Replacements in a nanobody against a Type 11 methyltransferase

The target is a Type 11 methyltransferase from Bacteria candidate phyla.

Target sequence: MNIKTQLRFLDPKEILATSGIQKGETVADFGCGNGFYPVAAALMVGNEGQVYAIDVKAEALEATVSAAKHEGLSNIYTVRHDLELPGVKINDNSCDVVILSGILHLSKLQKNVLKETYRVLKTGGRIIAIEWKKEKLPFGPNINDRISEQQMNDMLTKSGFRLQGEMPADTFHYALIYIK

Starting nanobody, numbered sequentially along the chain: EVQLQASGGGLVQAGGSLRLSCAASGRTSSIYAMAWFRQAPGKEREFVTAILYLYDATSYTDSVKGRFTISRDNAKNTVYLEMNSLKPEDTAVYYCATVSGFRGTRIFSDEDYAYWGQGTQVTVSS

Computed backbone of the complex, before any changes:
């Protein structure tokens, strides 16, 4: 990589702006990390909607709560849960959208994560799947841990989802929408 | 209006370790990435490592890969550089720097960084 090359980075607000998320919708972010996606989603769905931010790490949930407070948001609900296990405290068929951003490459039990995704999504609900391109890039996981777009499509279609389309992302990532 | 305070430098024998800190204050919610640069006497400032806050994704210049680790503590608004197996060629003033946005940034070049800490001297004796 040429160190003077201008790079574009993923901006969660920009990605979600093209995703079709509407005011009043319920969004779950599986693997919320530092809270960038939950905050962006919460701004879009507004006070009539809500966001569940799920992570196994307490520090991720704390960062998310802090980010929500900074933005004056009251519609983000944190849930500590290992998504490789069933039973995240979200009702069946209750979410309009599930965000899977940078989580599937970390999981050894991806099928289990997708089972919970399927369970919590409404019929006609959407997955926003965002992952690192399977290329040698200066950031991100080892190339052997990356999930190609073909691998993502194979995995999600086996789990009962249908590819709806591709979204703009950044230099390092691809973004796909799937429907239940 | 971000202020950065770098610290933790010092004199150490070759093979030794140091931990640098970069504490941020002010509008810290606008920080999306933090980088360490270094400048040895008579040389241009060079990229060492960066962390992108979205996924805590890291990148290292080849000469430090495996020896240096960047990390952050969000609660303290602080980024750390753990330097192990130090060599005399690591001797430099180390600077932390941040960008205020994601778009159009040359993360590996010092030209696009908006806010800089004062340097902290690292000296590695043979």
């Amino acid at each position: 990589m040429n160190i003077k090359t201008q790079l574009r980075f993923l901006d969660p607000k920009e990605i979600l702006a093209t995703s079709g998320i509407q005011k009043g919708e319920t969004v779950a972010d599986f693997g919320c990390g530092n809270g960038f996606y939950p905050v962006a989603a919460a701004l879009m769905v507004g006070n009539e909607g809500q966001v569940y931010a799920i992570d196994v790490k307490a520090e991720a949930l704390e960062a998310t709560v802090s980010a929500a407070k900074h933005e004056g948001l009251s519609n983000i609900y944190t849930v500590r849960h290992d998504l490789e296990l069933p039973g995240v405290k979200i009702n069946d068929n209750s979410c309009d959208v599930v965000i899977l951003s940078g989580i599937l490459h970390l999981s050894k039990l991806q099928k289990n994560v997708l089972k919970e995704t399927y369970r919590v999504l409404k019929t006609g609900g959407r997955i926003i799947a965002i992952e690192w391109k399977k290329e040698k890039l200066p950031f991100g996981p080892n190339i052997n841990d990356r999930i190609s777009e073909q691998q993502m499509n194979d995995m999600l279609t086996k789990s009962g989802f249908r590819l709806q389309g591709e979204m703009p992302a950044d230099t390092f990532h691809y973004a796909l929408i799937y429907i239940k | 209006e971000v202020q950065l305070q770098a610290s933790g430098g010092g004199l150490v024998q070759a093979g030794g370790s140091l931990r640098l800190s970069c504490a941020a204050s002010g509008r810290t919610s606008s920080i999306y990435a933090m980088a360490w640069f270094r400048q040895a006497p008579g040389k241009e400032r060079e990229f060492v490592t960066a962390i992108l806050y979205l996924y805590d994704a890291t990148s290292y210049t080849d000469s430090v890969k495996g020896r240096f680790t960047i990390s952050r503590d969000n609660a303290k608004n602080t980024v750390y550089l753990e330097m192990n197996s130090l060599k005399p060629e690591d001797t430099a003033v180390y600077y932390c720097a941040t960008v205020s946005g994601f778009r159009g940034t040359r993360i590996f070049s010092d030209e696009d960084y908006a806010y800089w800490g004062q340097g902290t001297q690292v000296t590695v004796s043979s």

All structures and outcomes here are computed predictions, and none has been confirmed by experiment.

1. Tyr53Thr vs. the starting design, in predicted binding: advantage to the starting design. In CDR2, Tyr53 rests against target Phe36 and makes a backbone hydrogen bond to target Asn34. The variant has no reliable placement. Threonine could still offer that backbone bond, so the missing ring is the likelier cost.

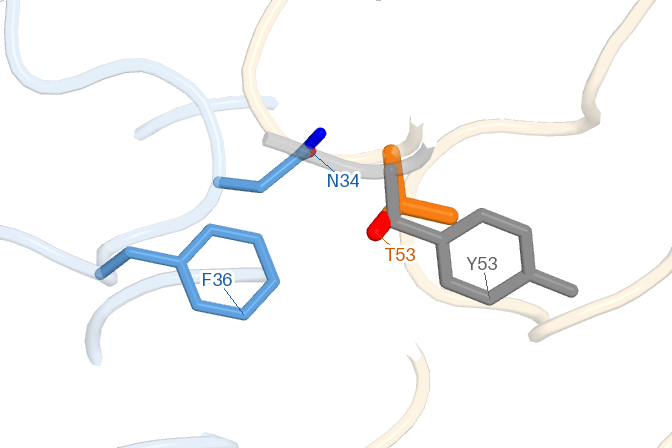
Tyr53Thr, with the old side chain in gray, the new one in orange and target Asn34 and Phe36 in blue. Dashes in these pictures mark polar contacts in a single prediction; some don't hold up in repeat predictions, and the text doesn't count them.

2. Annotation for Tyr55Asn: predicted to reduce affinity. Tyr55 in CDR2 lies against target Leu10, Trp132 and His173 and hydrogen-bonds to target Ser101. The variant's contacts are uncertain, but asparagine is probably too short to span this site, despite its ability to form hydrogen bonds.

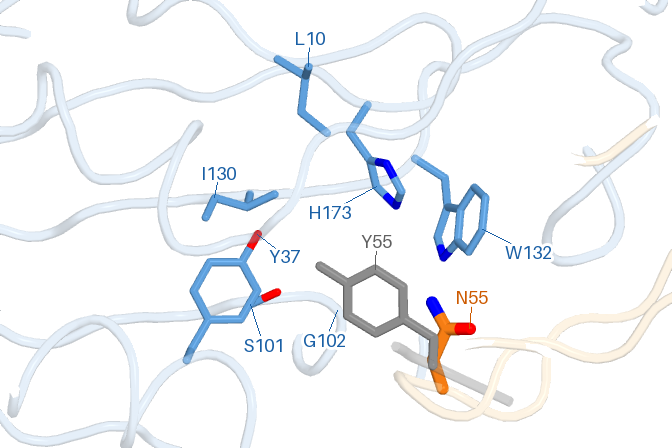
Tyr55Asn among target Leu10, Ser101, Trp132 and His173.

3. Taken on its own, Tyr55Phe appears to disfavor binding in the prediction. This replacement keeps the ring and removes only the hydroxyl. No dependable pose emerges, but the comparison suggests that the hydrogen bond to target Ser101 matters in addition to aromatic packing.

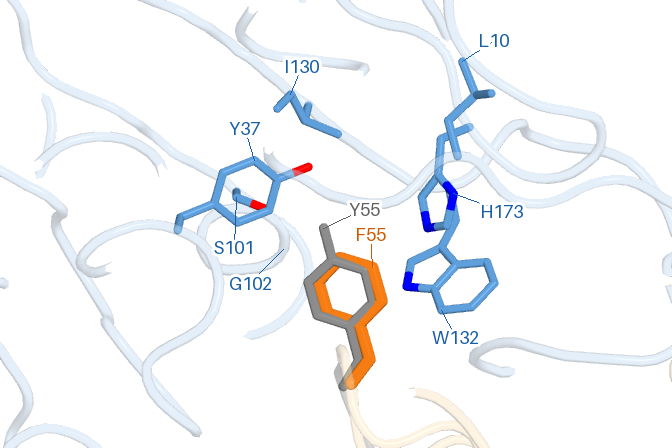
Tyr55Phe with target Ser101, Trp132 and His173.

4. Compared with the current lead, still the starting design, the binder carrying Leu52Asn shows a predicted loss of affinity. Leu52 in CDR2 contacts target Phe9 and Phe139. The variant cannot be placed with confidence; a polar amide is plausibly a poor partner for these two nonpolar rings.

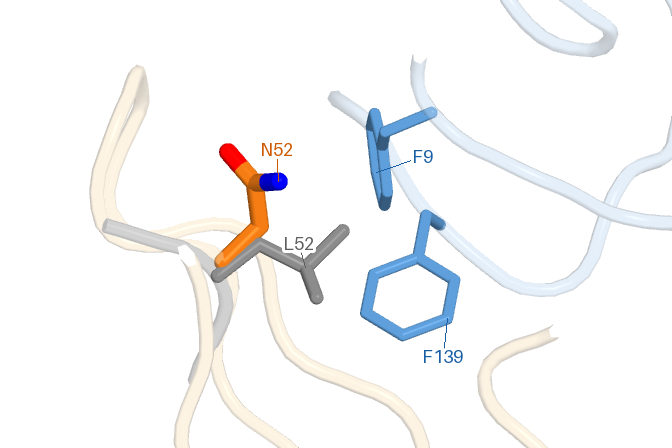
Leu52Asn beside target Phe9 and Phe139.

5. Ile107Asn is worth a look, because it is predicted to impair binding severely. Ile107 reaches the same target pair, Phe9 and Phe139, from CDR3. Where asparagine would sit is unresolved, but the result again suggests that this patch needs hydrophobic cover.

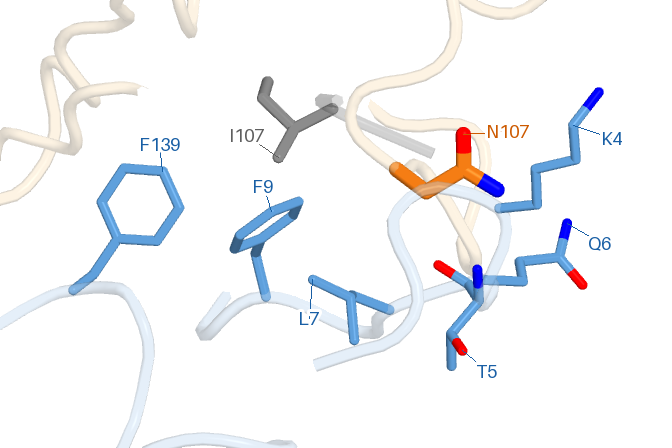
Ile107Asn, with the variant laid onto the earlier pose, near target Leu7, Phe9 and Phe139.

6. Leu54Pro vs. the current lead, in modelled binding: advantage to the lead. Leu54 in CDR2 touches target Leu10, Pro12, Phe36 and Tyr37, and the variant gives no trustworthy arrangement. Proline removes the leucine side chain but also restricts the backbone, and this step alone cannot separate the two effects.

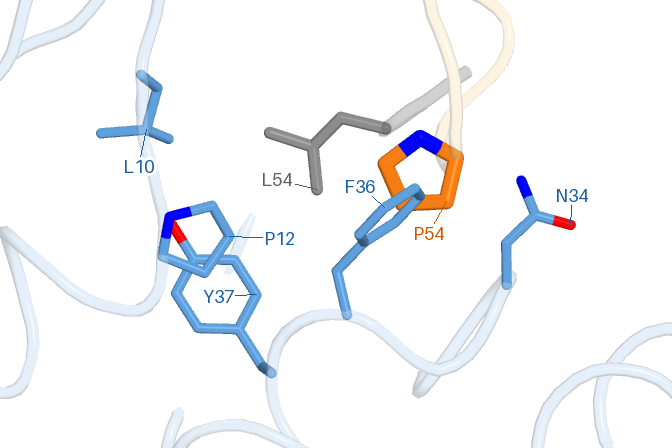
Leu54Pro, with the variant laid onto the earlier pose, among target Leu10, Pro12, Phe36 and Tyr37.

7. Annotation for Ala57Pro: predicted to reduce affinity sharply. The small Ala57 of CDR2 fits against target Trp132 and Phe139. The variant's pose is uncertain. Proline may crowd those rings or distort the loop that also carries binder Tyr55.

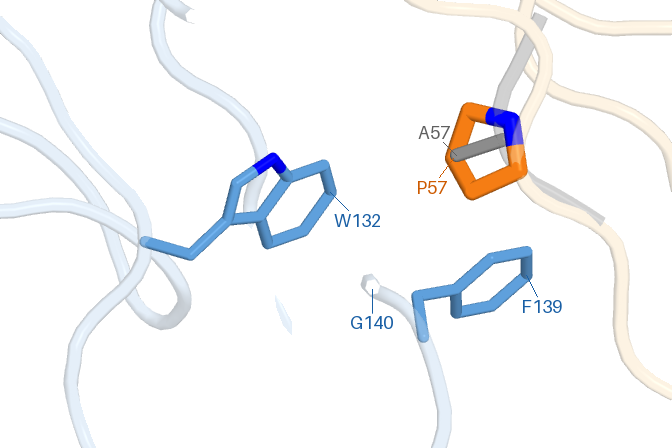
Ala57Pro next to target Trp132, Phe139 and Gly140.

8. By itself, Ala50Leu appears to disfavor modelled binding. Ala50 in CDR2 only grazes target Phe139, so a larger side chain might seem to offer more contact. The variant finds no convincing pose, however, perhaps because there is too little room for leucine.

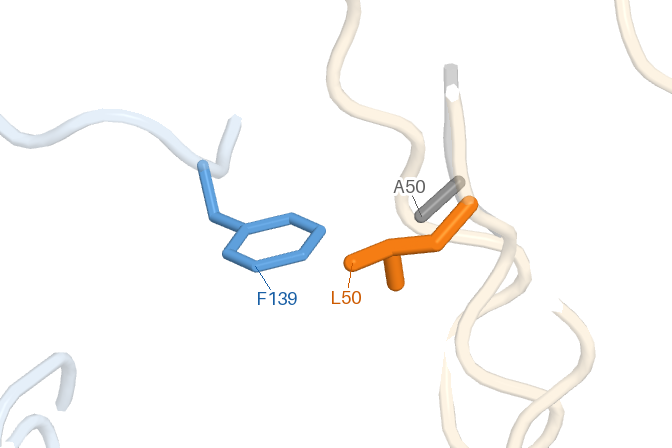
Ala50Leu beside target Phe139.

9. Compared with the current lead, the binder carrying Thr105Val shows a predicted gain in affinity. Thr105 in CDR3 merely brushes target Gln6, Leu7 and Phe9, whereas Val105 presses against Phe9 and forms a backbone-to-backbone hydrogen bond with Leu7. Elsewhere, binder Phe47 gains contact with target Met1, and binder Ala50 with target Phe139. Exchanging a hydroxyl for a methyl preserves the branched shape and probably lets the loop settle against the aromatic ring. This variant becomes the current lead.

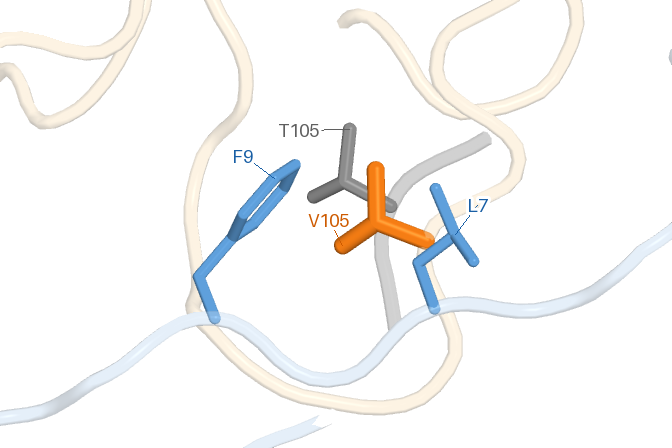
Thr105Val with target Leu7 and Phe9.

10. Leu52Tyr is worth a look, because it impairs computed binding. In the current lead, Leu52 contacts target Phe9, Phe139 and Phe172. Tyrosine retains only Phe9 of these, while adding a hydrogen bond to the backbone of target Leu10. Binder Phe47, Ala50 and Leu54 lose their respective contacts with target Met1, Phe139 and Leu10. The bulkier ring seems to cost more in packing than its new bond returns.

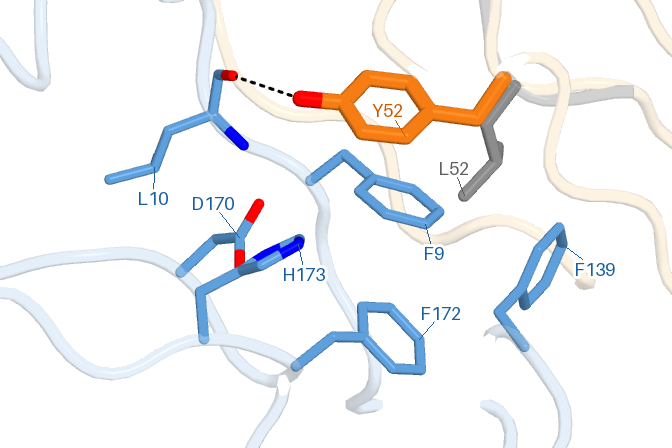
Leu52Tyr among target Phe9, Leu10, Phe139 and Phe172.

11. Arg103Thr vs. the current lead, in predicted binding: a tie. Arg103 in CDR3 forms a salt bridge with target Glu14 but also lies against the like-charged target Arg8. Threonine instead touches Glu14 and hydrogen-bonds to the backbone of target Asp11. Binder Tyr55 and Gly104 gain contacts with target Phe9, binder Arg106 now approaches target Arg8, and the same Phe47, Ala50 and Leu54 contacts disappear as in step 10. Gains and losses apparently cancel, and Arg103 stays.

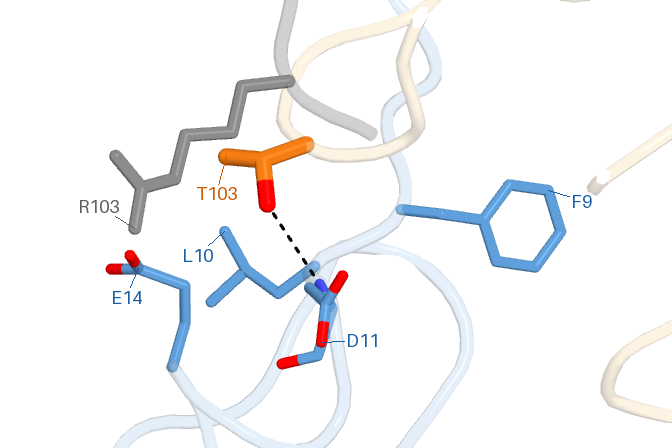
Arg103Thr, with the old binder laid onto the new pose, near target Asp11 and Glu14.

12. Annotation for Tyr55Val: predicted to reduce affinity greatly. Tyr55 in the lead is surrounded by target Leu10, Ser101, Gly102, Trp132 and His173, and still hydrogen-bonds to Ser101. The variant has no reliable pose. Valine is hydrophobic, but it lacks the reach, ring and hydroxyl that this site seems to require.

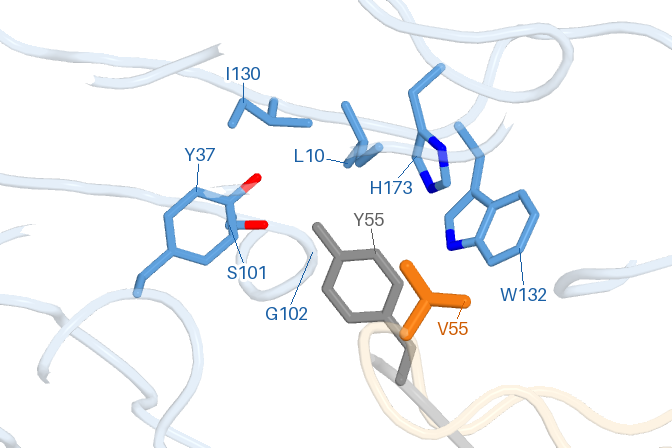
Tyr55Val among target Leu10, Ser101, Gly102, Trp132 and His173.

13. Taken on its own, Phe108Val appears to disfavor binding strongly in the prediction. Phe108 in CDR3 spans two stretches of the target, Met1 and Ile3 in one and Pro138 and Phe139 in the other. The new contacts cannot be established, but valine is probably too small to bridge them.

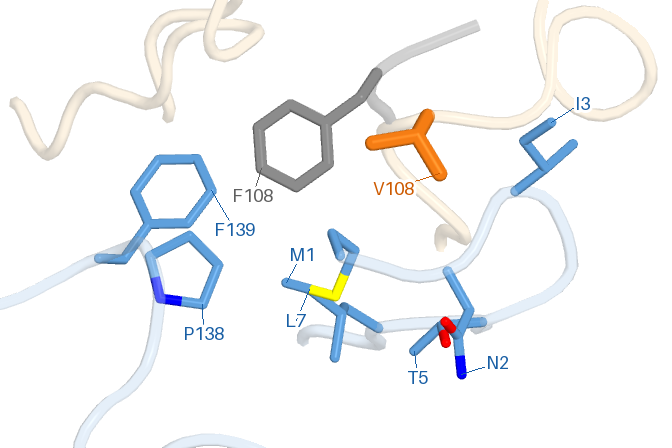
Phe108Val with target Met1, Ile3, Pro138 and Phe139.

14. Compared with the current lead, the binder carrying Gly104Glu shows a gain in computed affinity. Gly104 in CDR3 uses its backbone to hydrogen-bond with target Gln6 and Leu7; glutamate instead lies against target Arg8. Binder Arg103 loses both its closeness to Arg8 and its salt bridge with target Glu14. Binder Phe102 gains target Pro12, while binder Tyr55 loses target Gly102. An acidic side chain plausibly suits the positive Arg8, although no salt bridge between them appears at this step. Glu104 is carried forward with Val105.

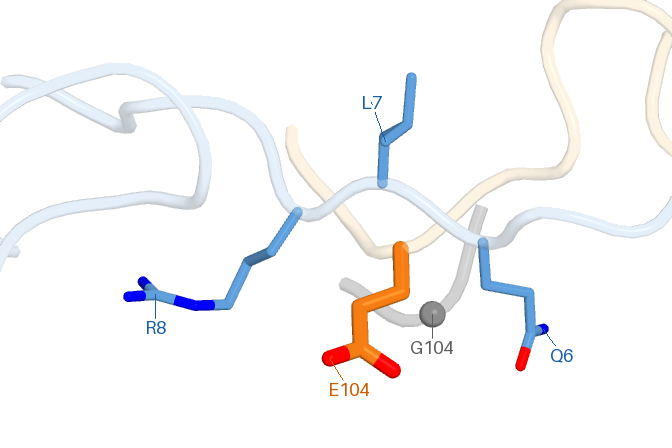
Gly104Glu beside target Gln6, Leu7 and Arg8.

15. Tyr55Asp is worth a look, because it is expected to impair binding. Aspartate keeps the contact with target Trp132 but gives up target His173 and the hydrogen bond to target Ser101. Binder Arg106 also leaves target Lys4. As with the other replacements here, the likely explanation is that the site needs ring and hydroxyl together.

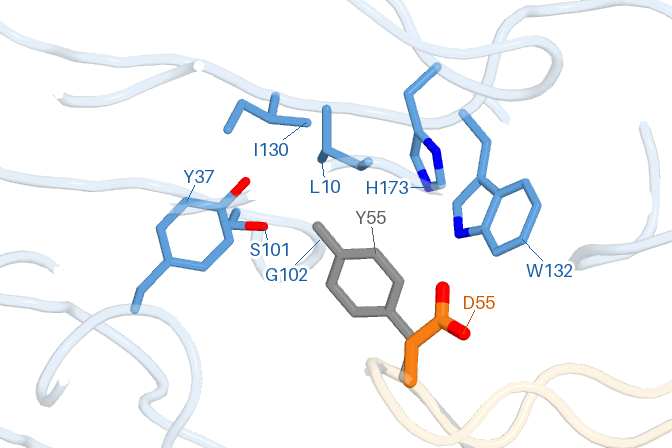
Tyr55Asp with target Ser101, Trp132 and His173.

16. Thr58His vs. the current lead, in modelled binding: advantage to the lead. Thr58 in CDR2 only skims target Pro138 and Phe139, and histidine stays just as peripheral while also brushing target Gly140. Binder Glu104 gains target Gln6, while binder Arg106 and Ser109 lose target Lys4 and Ile3, respectively. The contacts at position 58 do not explain the result.

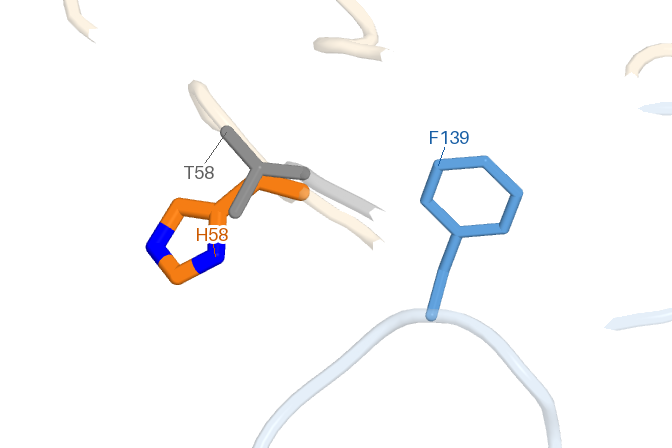
Thr58His near target Phe139.

17. Annotation for Ser59Met: a large predicted reduction in affinity. Ser59 in CDR2 hydrogen-bonds to the backbone of target Pro138 and sits against target Phe139. The variant's placement is unresolved. Methionine has no hydroxyl to make that bond and may be too long for the space.

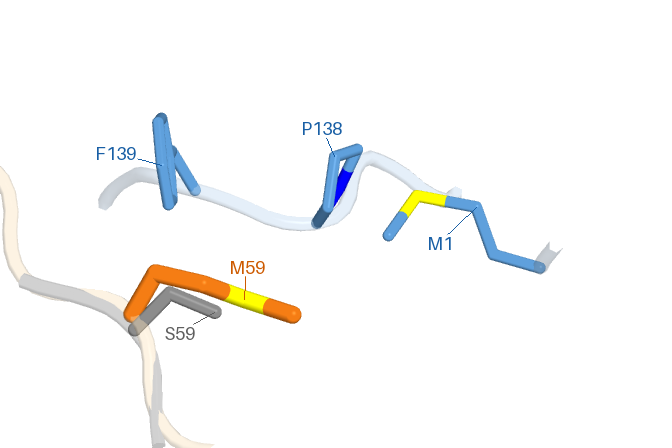
Ser59Met with target Met1, Pro138 and Phe139.

18. By itself, Leu54Ser appears to favor binding in the prediction. Serine keeps leucine's contacts with target Pro12 and Phe36, drops those with target Leu10 and Tyr37, and the pose shifts. In CDR1, binder Ser29 gains a hydrogen bond to target Glu71, and binder Tyr32 meets target Asp11 and Pro12. Binder Ala50 and Ala57 lose target Phe139, and binder Phe102 loses target Phe9. The benefit may come from this repositioning more than from any contact serine makes. Since leucine is dispensable, proline's penalty in step 6 more likely reflects its backbone constraint. Ser54 is kept.

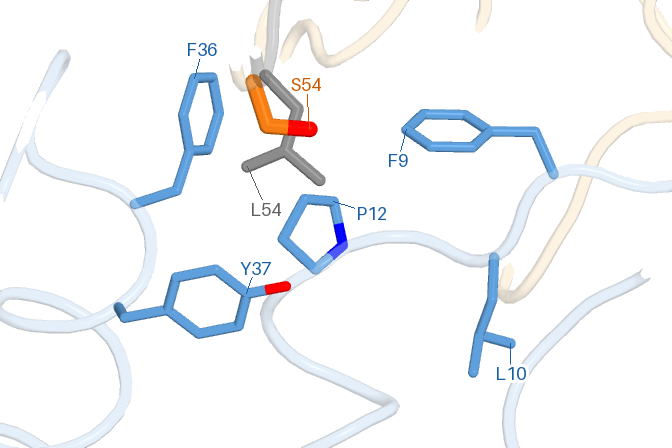
Leu54Ser among target Leu10, Pro12, Phe36 and Tyr37.

The best design overall is Leu54Ser + Gly104Glu + Thr105Val. It is predicted to bind far better than the starting nanobody, and its interface is modelled with confidence.

Final sequence: EVQLQASGGGLVQAGGSLRLSCAASGRTSSIYAMAWFRQAPGKEREFVTAILYSYDATSYTDSVKGRFTISRDNAKNTVYLEMNSLKPEDTAVYYCATVSGFREVRIFSDEDYAYWGQGTQVTVSS

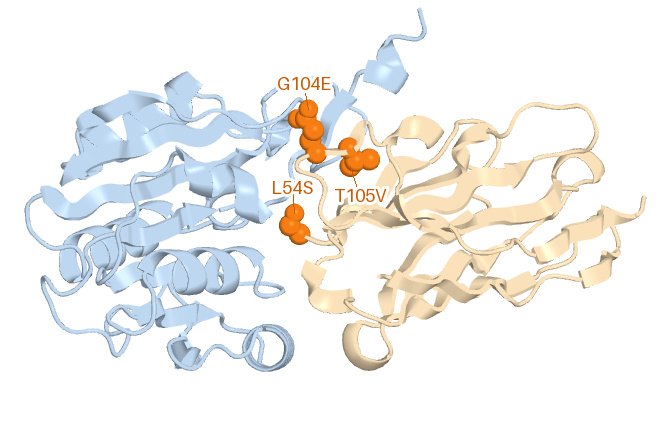
The whole final complex, with the target in pale blue, the binder in pale orange and the side chains that differ from the start as orange spheres.

The predictions favor a binder that covers target Phe9 and Phe139 with well-fitted hydrophobic side chains: leucine at 52, valine at 105, isoleucine at 107 and phenylalanine at 108. In CDR2 they also favor Tyr53 against target Phe36, Tyr55 with its ring on target Trp132 and its hydroxyl available to target Ser101, and small residues at 50, 54, 57 and 59, with Ser59 bonding to the backbone of target Pro138.

In the final model, CDR3 runs along the target's N-terminal segment, with binder residues 103, 105 and 107 pairing backbone to backbone with target Asp11, Phe9 and Leu7. Glutamate is favored at 104, where it now forms a salt bridge with target Arg8. Binder Arg103 again bridges to target Glu14, although threonine does about as well there in step 11.

The predictions argue against asparagine at binder positions 52 or 107, proline at 54 or 57, added bulk at 50, 52, 58 or 59, loss of the ring at 53 or 108, and every tested replacement of Tyr55.